# Minibinder designs against a molybdopterin synthase sulfur carrier subunit

The target is the molybdopterin synthase sulfur carrier subunit from unclassified Desulfobacteraceae, possibly just one domain of it.

Target sequence: MDKASKVETTFYGLLKRVFQEEKKQVDLSKALNIRTLLLGLCNSRERHDRIFDEYGNVRQNISIFINGRNILFLKGLETELNAGDSVAIFPPMAGG

Starting binder sequence: DRSKEELRRLFNKFKKFLDQLSSLMSPEVRDRIESRLEFAEDEEDAEEAVSVLYQLAQHVDFSSSQADEFIKLLEEFLEYIEELEQ

Co-folded model of the target and the binder:
């Protein structure tokens, strides 16, 4: 714990209510990349189902940025986390 | 009313953001986007704008300053939608 570093995760829109926070500090000892970060954040069925589809993939219409870059232009869910990283998660756009 | 004035302000900011991206898209793509942003009257129009923003993020690798502006704009639209649903 004395060497633990943190990543700041910011939730936008409806995700603020789902996660009951706007910003959350997450310990890097428990999150190595974007995938593990999301899995750790989704500690209930409601949180899980808002982020992941039935196949265990992140829902297609969620946007995730790390330090201002869309992870689609990095390694996607396998993008590694470093101390002080800032992750922004935007909600899925449900149809009508 | 003030809600519609705010939405039109956001649409104007979005259109100015698109101007900054003009070198990254063809005139045909720009025209398609502009047609999807034709109306700024209600929540459905705001949701369409958010849908367009998400699609831009999937296909355009923003510079650092473009990403900052994108995030602020998207946040403002999402807040607008959230306020209407209260």
């Amino acid at each position: 714990m004395d060497k633990a570093s943190k990543v700041e995760t910011t939730f936008y829109g409806l995700l603020k209510r789902v996660f009951q926070e706007e910003k959350k500090q997450v310990d890097l000892s428990k999150a190595l990349n974007i995938r593990t970060l999301l899995l750790g954040l989704c500690n209930s069925r409601e949180r899980h189902d808002r982020i992941f589809d039935e196949y265990g993939n992140v829902r297609q219409n969620i946007s995730i940025f790390i330090n201002g870059r869309n992870i689609l232009f990095l390694k996607g869910l396998e993008t590694e986390l470093n101390a002080g990283d800032s992750v922004a998660i935007f909600p899925p756009m449900a149809g009508g | 009313d003030r809600s519609k004035e705010e939405l039109r302000r956001l649409f104007n900011k979005f259109k100015k953001f698109l101007d900054q991206l003009s070198s990254l898209m063809s005139p045909e793509v720009r025209d398609r986007i502009e047609s999807r942003l034709e109306f700024a009257e209600d929540e459905e129009d705001a949701e369409e704008a958010v849908s367009v923003l998400y699609q831009l993020a999937q296909h355009v690798d923003f510079s650092s300053s473009q990403a900052d502006e994108f995030i602020k704009l998207l946040e403002e639209f999402l807040e607008y939608i959230e306020e209407l649903e209260q």

All structures and binding changes here are computer predictions, not laboratory measurements.

## Design 1

Binder Tyr54 goes to Gln and Ile71 to Tyr. Tyr54, in helix 3, rests against the target's Asn61, Phe90, Pro91 and Met93 and hydrogen-bonds to the Pro91 backbone. Ile71, in helix 4, touches target Tyr12, Phe65 and Phe90.

With both mutations, predicted binding comes out weaker than for the starting binder, which is retained. Gln54 hydrogen-bonds to the target backbone at Asn61 and Pro91 but leaves Phe90 and Met93, while Tyr71 trades target Tyr12 for Ala88. Lost hydrophobic contact at either position could be responsible.

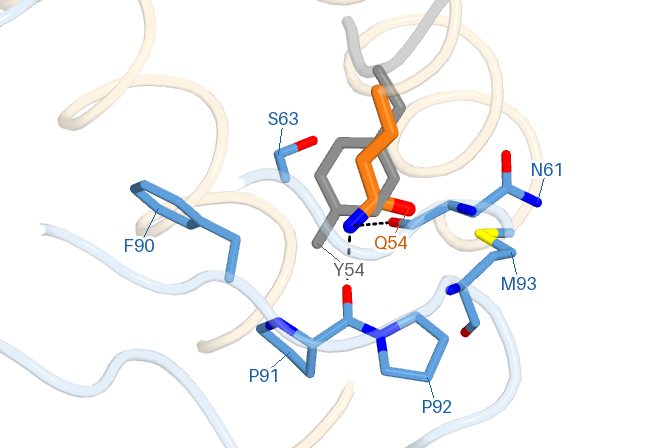
Binder Tyr54 to Gln, with the old side chain gray, the new one orange, and target residues including Asn61, Phe90, Pro91 and Met93 blue. Here and below, any dashes link polar atoms that lie close in one sampled model; the description keeps to bonds found in a majority of the models.

## Design 2

Binder Gln58 goes to Tyr and Ala67 to Gln. Gln58, in helix 3, touches target Leu72, and Ala67, in helix 4, sits against target Gly68.

The prediction is for much weaker binding than the starting binder's, so both are dropped. The binder has no reliable placement from which to read contacts. Both replacements are larger and might crowd the interface, but their effects cannot be separated.

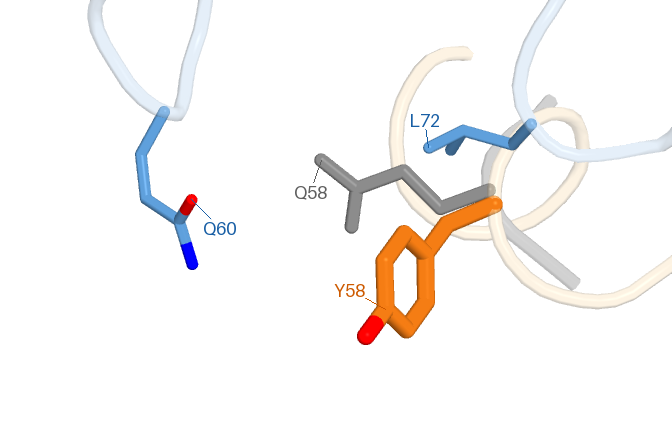
Binder Gln58 to Tyr, with target Gln60 and Leu72.

## Design 3

Binder Tyr54 goes to Met and Ala67 to Asp. The tyrosine covers the target's surface around Pro91, and the alanine meets target Gly68.

Against the starting binder, modelled binding is worse, and the pair is discarded. The docking is too uncertain to explain this. Methionine cannot make the hydroxyl's hydrogen bond, and aspartate puts a charge where a methyl group sat, so either could contribute.

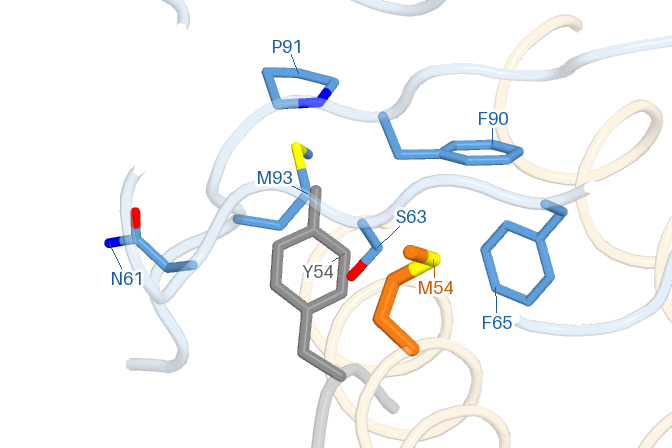
Binder Tyr54 to Met, with target Asn61, Phe90, Pro91 and Met93.

## Design 4

Binder Ala57, in helix 3, goes to Leu. The alanine makes a backbone hydrogen bond with target Asn70.

Following this mutation, the complex shows severely impaired predicted binding, and the starting binder stays. No dependable arrangement of the two chains emerges. A backbone hydrogen bond implies a close approach, which may leave little room for leucine.

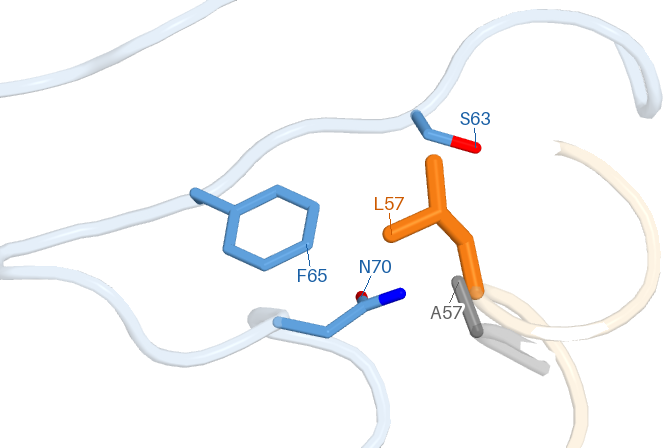
Binder Ala57 to Leu, with target Ser63, Phe65 and Asn70.

## Design 5

Binder Val50 goes to Ala and Val60 to Ile. Val50, in helix 3, touches target Met93, while Val60, in the following loop, only grazes target Phe73.

With these mutations, computed binding comes out about equal to the starting binder's, and neither is kept. Ala50 still reaches Met93, Ile60 stays marginal, and binder Tyr54 adds a contact with target Ser63. Both positions seem to tolerate modest changes in size.

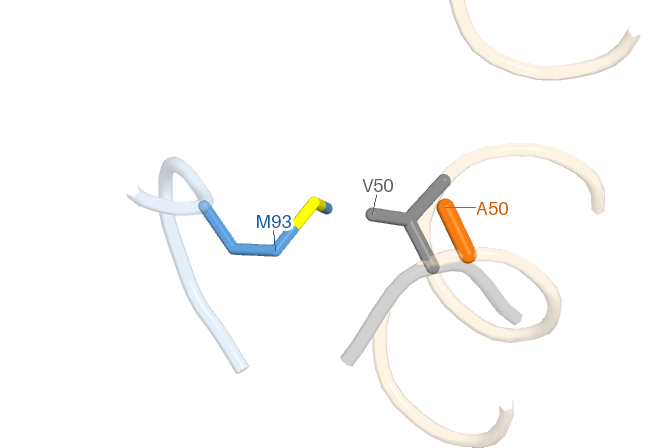
Binder Val50 to Ala, with target Met93.

## Design 6

Binder Leu53, in helix 3, goes to Met, and Ser64, in helix 4, goes to Arg. Neither original residue has a consistent contact with the target.

Predicted binding is greatly improved relative to the starting binder, and this becomes the best design so far. Arg64 lies against target Asn67 and hydrogen-bonds to its backbone, while Met53 still makes no regular contact. Arginine's length plausibly lets it reach a loop that serine cannot, though Met53 could be helping from within the binder.

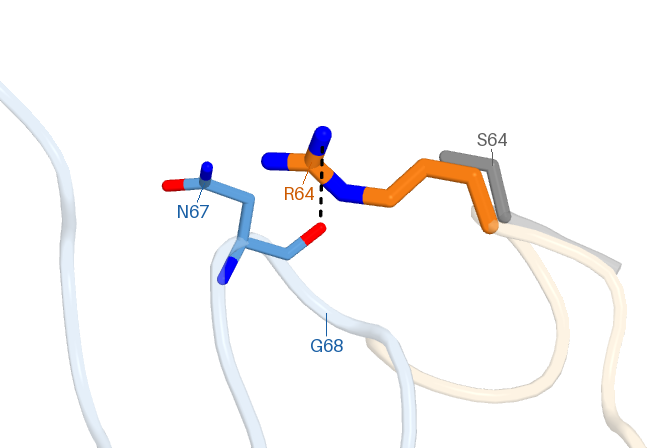
Binder Ser64 to Arg, with target Asn67 and Gly68.

## Design 7

Binder Tyr54 goes to Val and Val60 to Tyr. Tyr54 here touches target Asn61, Pro91 and Met93 and bonds to the Pro91 backbone. Val60 brushes target Phe73.

Against the best design so far, predicted binding is worse, so neither is adopted. Val54 only skims target Asn61 and Ser63, and Tyr60 gains no real hold on Phe73. A salt bridge from binder Glu82 to target Lys16 also disappears. Valine is probably too short to replace the ring and has no group for the hydrogen bond.

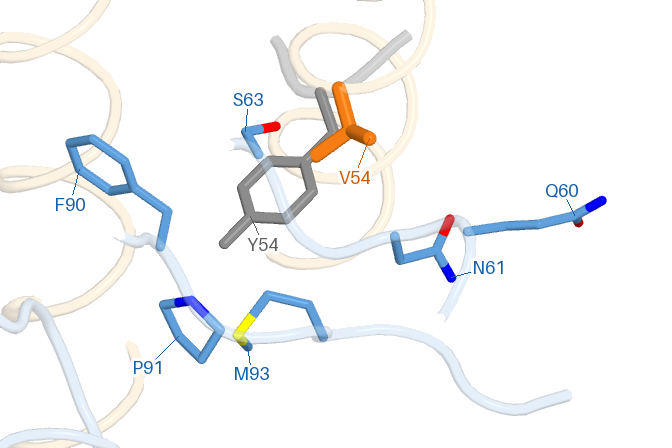
Binder Tyr54 to Val, with target Asn61, Ser63, Pro91 and Met93.

## Design 8

Binder Phe70 goes to Leu and Leu78 to Arg, both in helix 4. Phe70 rests against target Phe65, and Leu78 against target Gly13, Phe90 and Met93.

Following these mutations, the modelled complex binds far more weakly than the best design so far, and they are set aside. The binder's position is unresolved. Removing an aromatic pairing and placing a charge on a largely nonpolar patch are both plausible causes.

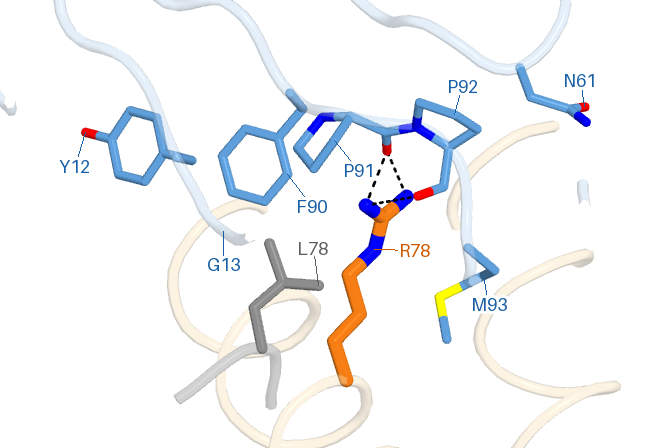
Binder Leu78 to Arg, with target Tyr12, Gly13, Phe90 and Met93.

## Design 9

Binder Glu75, in helix 4, goes to Asp. The glutamate lies against target Tyr12.

With this mutation, predicted binding comes out stronger than for the best design so far, and Asp75 is carried forward with Met53 and Arg64. Asp75 keeps the Tyr12 contact and forms a salt bridge with target Lys16, which also pairs with binder Glu79 in place of Glu82. Binder Ile71 gains contact with target Tyr12, and Leu78 with target Pro91. The charge is unchanged, so the shorter side chain probably positions it better for the lysine.

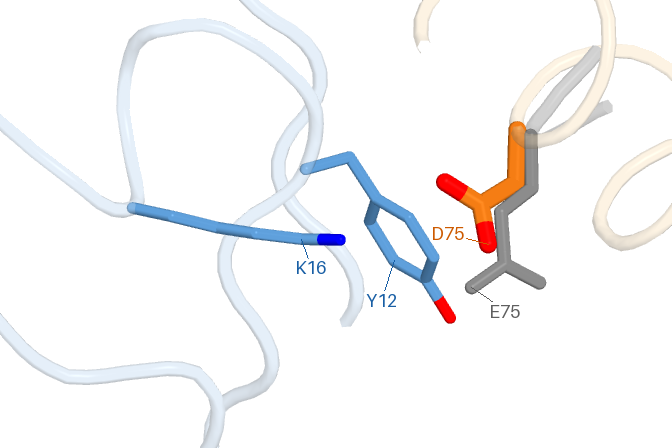
Binder Glu75 to Asp, with target Tyr12 and Lys16.

## Design 10

Binder Ala67 goes to Tyr and Leu78 to Arg. Ala67 meets target Gly68, and Leu78 now touches target Gly13, Phe90 and Pro91.

Computed binding is sharply weakened relative to the best design so far, and both are rejected. The binder shifts on the target. Tyr67 touches target Phe65 and Gly68, while Arg78 loses the leucine's contacts and sits near the positively charged target Lys16. Binder Tyr54 loses its bond to target Pro91, although some new contacts form along helix 3. Charge repulsion, extra bulk at binder position 67, or both could drive the shift.

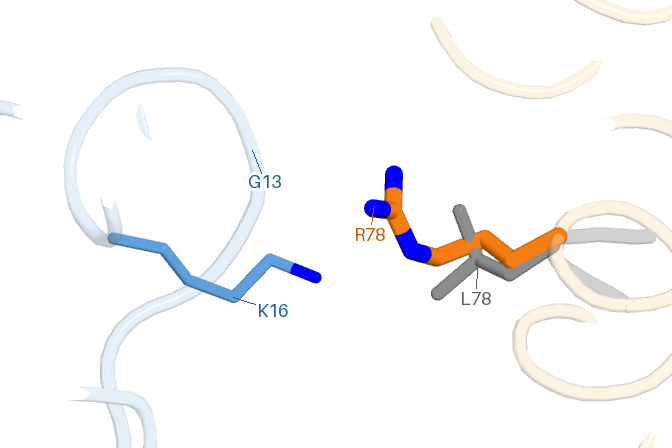
Binder Leu78 to Arg, with the old binder overlaid on the new pose, beside target Gly13 and Lys16.

## Design 11

Binder Tyr54 goes to Gln, this time alone. The tyrosine touches target Asn61 and Met93 and hydrogen-bonds to the Pro91 backbone.

Compared with the best design so far, modelled binding is worse, so tyrosine stays. Gln54 preserves the hydrogen bond but neither of the other contacts. Binder Gln58 gains a bond to the target's Gln60 backbone, and binder Asp75 loses its bridge to target Lys16. The hydrogen bond alone appears insufficient, suggesting that the ring's broad surface matters.

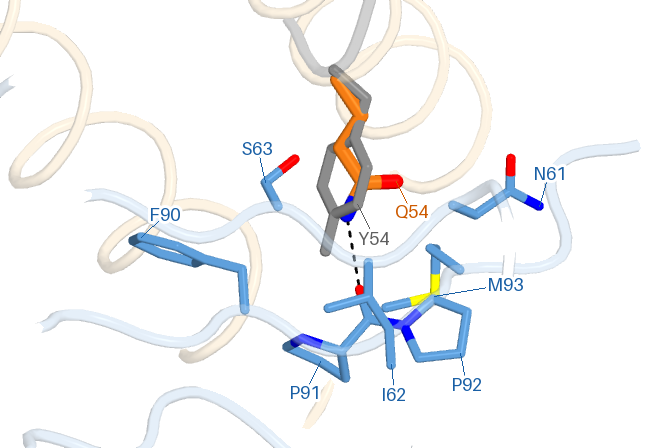
Binder Tyr54 to Gln, with target Asn61, Pro91 and Met93.

## Design 12

Binder Phe70 goes to Ala and Leu78 to Phe. Phe70 pairs with target Phe65, and Leu78 covers target Gly13, Phe90 and Pro91.

Following these mutations, predicted binding is impaired relative to the best design so far, and neither is kept. Ala70 has no lasting target contact. Phe78 retains the leucine's partners and adds target Met93, while binder Tyr54 reaches target Phe90. The missing ring at binder position 70 is the likelier cost, though Phe78 is not tested alone.

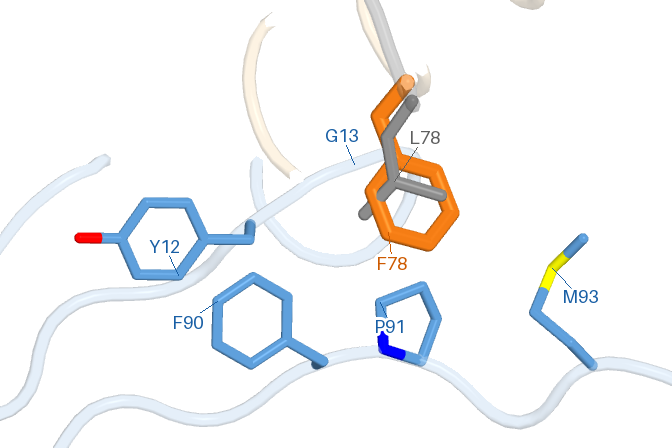
Binder Leu78 to Phe, with target Gly13, Phe90, Pro91 and Met93.

## Design 13

Binder Ala57 goes to Leu, now alongside Met53, Arg64 and Asp75. The alanine's contact is still its backbone hydrogen bond with target Asn70.

With leucine, predicted binding comes out much weaker than for the best design so far, and alanine remains. Leu57 keeps the hydrogen bond and touches target Phe65, but binder Phe70 loses Phe65 and binder Tyr54 loses target Asn61. The larger side chain seems to win its contact by displacing its neighbours.

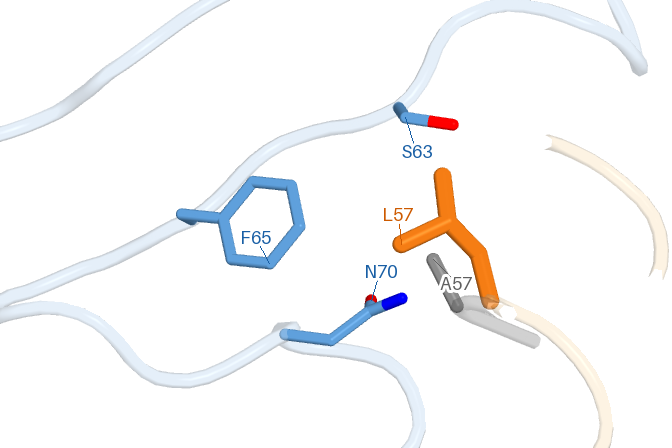
Binder Ala57 to Leu, with target Ser63, Phe65 and Asn70.

## Design 14

Binder Asp61 goes to Asn and Ile71 to Tyr. Asp61, in the loop between helices 3 and 4, forms a salt bridge with target Arg69 and touches target Phe73. Ile71 contacts target Tyr12, Phe65 and Phe90.

The prediction is for greatly weakened binding relative to the best design so far, so both are dropped. The binder's new Asn61 still touches Phe73 but makes only a hydrogen bond to Arg69. Tyr71 adds target Ala88, and binder Tyr54 loses target Asn61. The lost charge pair may be costly, as may a hydroxyl in a mostly nonpolar patch.

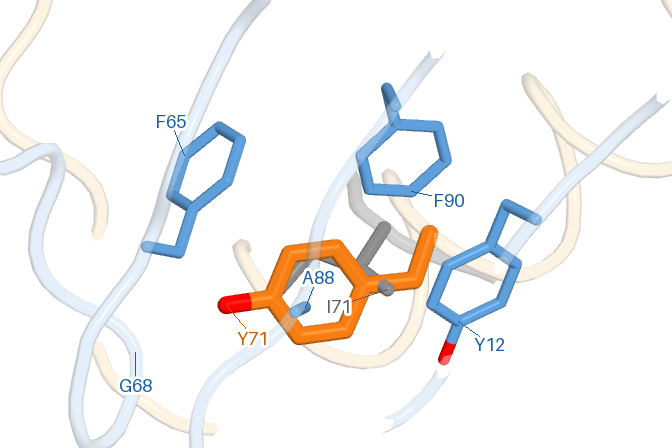
Binder Ile71 to Tyr, with target Tyr12, Phe65, Ala88 and Phe90.

## Design 15

Binder Ile71 goes to Phe and Leu74 to Ala, both in helix 4. Ile71 sits against target Tyr12, Phe65 and Phe90, and Leu74 also touches Phe90.

Against the best design so far, modelled binding is better, and both mutations are carried forward. Phe71 keeps the isoleucine's partners and adds target Gly68 and Ala88, while Ala74 still touches Phe90. In helix 3, binder Glu47, Tyr54 and Ala57 gain contacts with target Met93, Phe90 and Phe65, respectively. Phenylalanine may suit this aromatic patch, with alanine making room for it. The Tyr71 designs differ in both the hydroxyl and the accompanying mutations, so the ring alone cannot be credited.

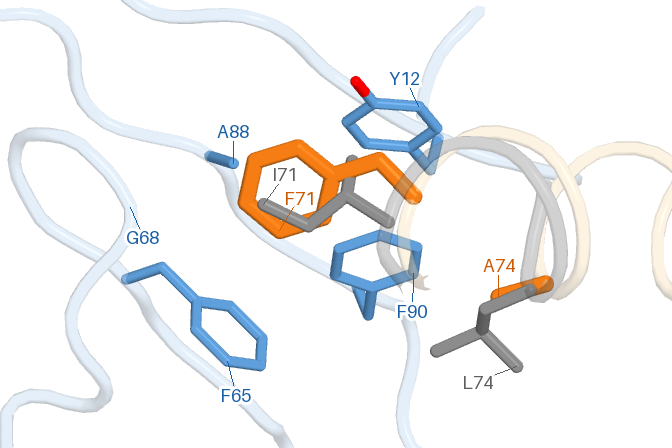
Binder Ile71 to Phe and Leu74 to Ala, with target Tyr12, Phe65, Gly68, Ala88 and Phe90.

## Design 16

Binder Tyr54 goes to Gln and Ala57 to Leu. Tyr54 now touches target Asn61, Ser63, Phe90 and Met93 and bonds to the Pro91 backbone. Ala57 touches target Phe65 and bonds to target Asn70.

Following these mutations, computed binding falls far below that of the best design so far, and they are discarded. Gln54 hydrogen-bonds to target Asn61, Ser63 and Met93, and Leu57 spreads onto target Phe90 and Met93. However, binder Glu47, Gln58 and Phe62 lose target Met93, Leu72 and Phe65, respectively. Each mutation was also unfavorable alone, and the new contacts apparently do not make up for the disturbed fit.

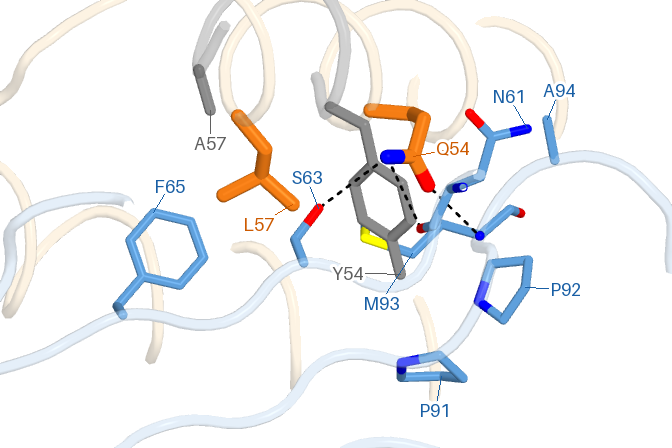
Binder Tyr54 to Gln and Ala57 to Leu, with target Asn61, Ser63, Phe65, Pro91 and Met93.

## Design 17

Binder Phe70 goes to His. The phenylalanine rests against target Phe65.

With histidine, predicted binding comes out far weaker than for the best design so far, so phenylalanine stays. His70 hardly reaches Phe65. Binder Glu47, Phe62 and Leu78 lose target Met93, Phe65 and Tyr12, respectively, although binder Asp75 gains a bond to the target's Gly13 backbone. A smaller, more polar ring probably cannot sustain the hydrophobic cluster around Phe65.

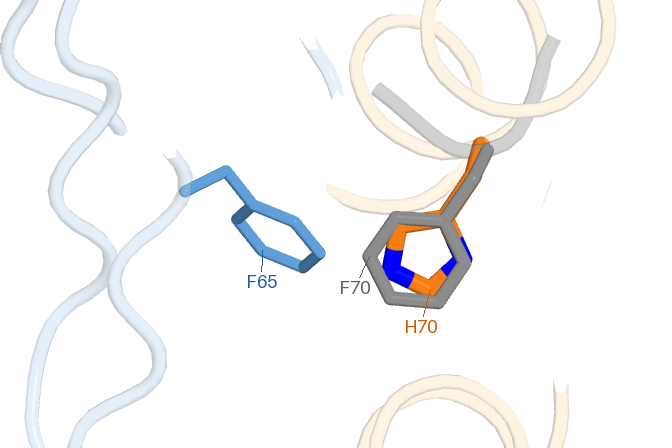
Binder Phe70 to His, with target Phe65.

## What this target wants from a binder

Design 15 is the best overall, with a confidently modelled interface and far stronger predicted binding than the starting binder. It carries Leu53 to Met, Ser64 to Arg, Ile71 to Phe, Leu74 to Ala and Glu75 to Asp.

Final binder sequence: DRSKEELRRLFNKFKKFLDQLSSLMSPEVRDRIESRLEFAEDEEDAEEAVSVMYQLAQHVDFSRSQADEFFKLADEFLEYIEELEQ

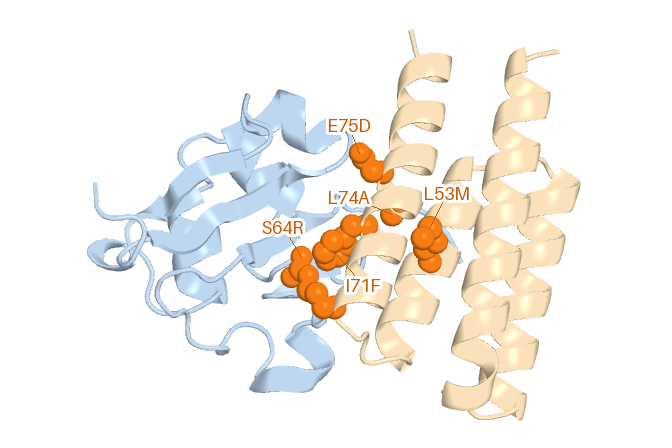
The whole final complex, with the target pale blue, the binder pale orange and the side chains that differ from the start as orange spheres.

The predictions favor hydrophobic cover over the target's Tyr12, Phe65, Phe90, Pro91 and Met93. Binder position 54 prefers tyrosine, which combines a broad ring with a hydrogen bond to the target backbone. Binder position 70 prefers phenylalanine against target Phe65. Binder Phe71 paired with Ala74 suits the neighbouring aromatic patch, and Leu78 extends the nonpolar surface.

Around this core, the predictions favor acidic binder residues facing the target's basic ones: Asp75 and Glu79 at Lys16, Glu82 at Arg17, and Asp61 at Arg69. Only Asp75 is supported by a single mutation. Binder Met53 and Arg64 are favored as a pair, although the Arg64 contact with target Asn67 is not among those of the final model, leaving the reason uncertain.

The clearest things to avoid in the binder are leucine in place of the small Ala57, histidine at position 70 and the loss of Tyr54. Arginine at 78, tyrosine at 71, asparagine at 61, tyrosine at 58 and larger residues at 67 appear only in designs predicted to bind more weakly, but always with a second mutation, so their individual costs remain unknown.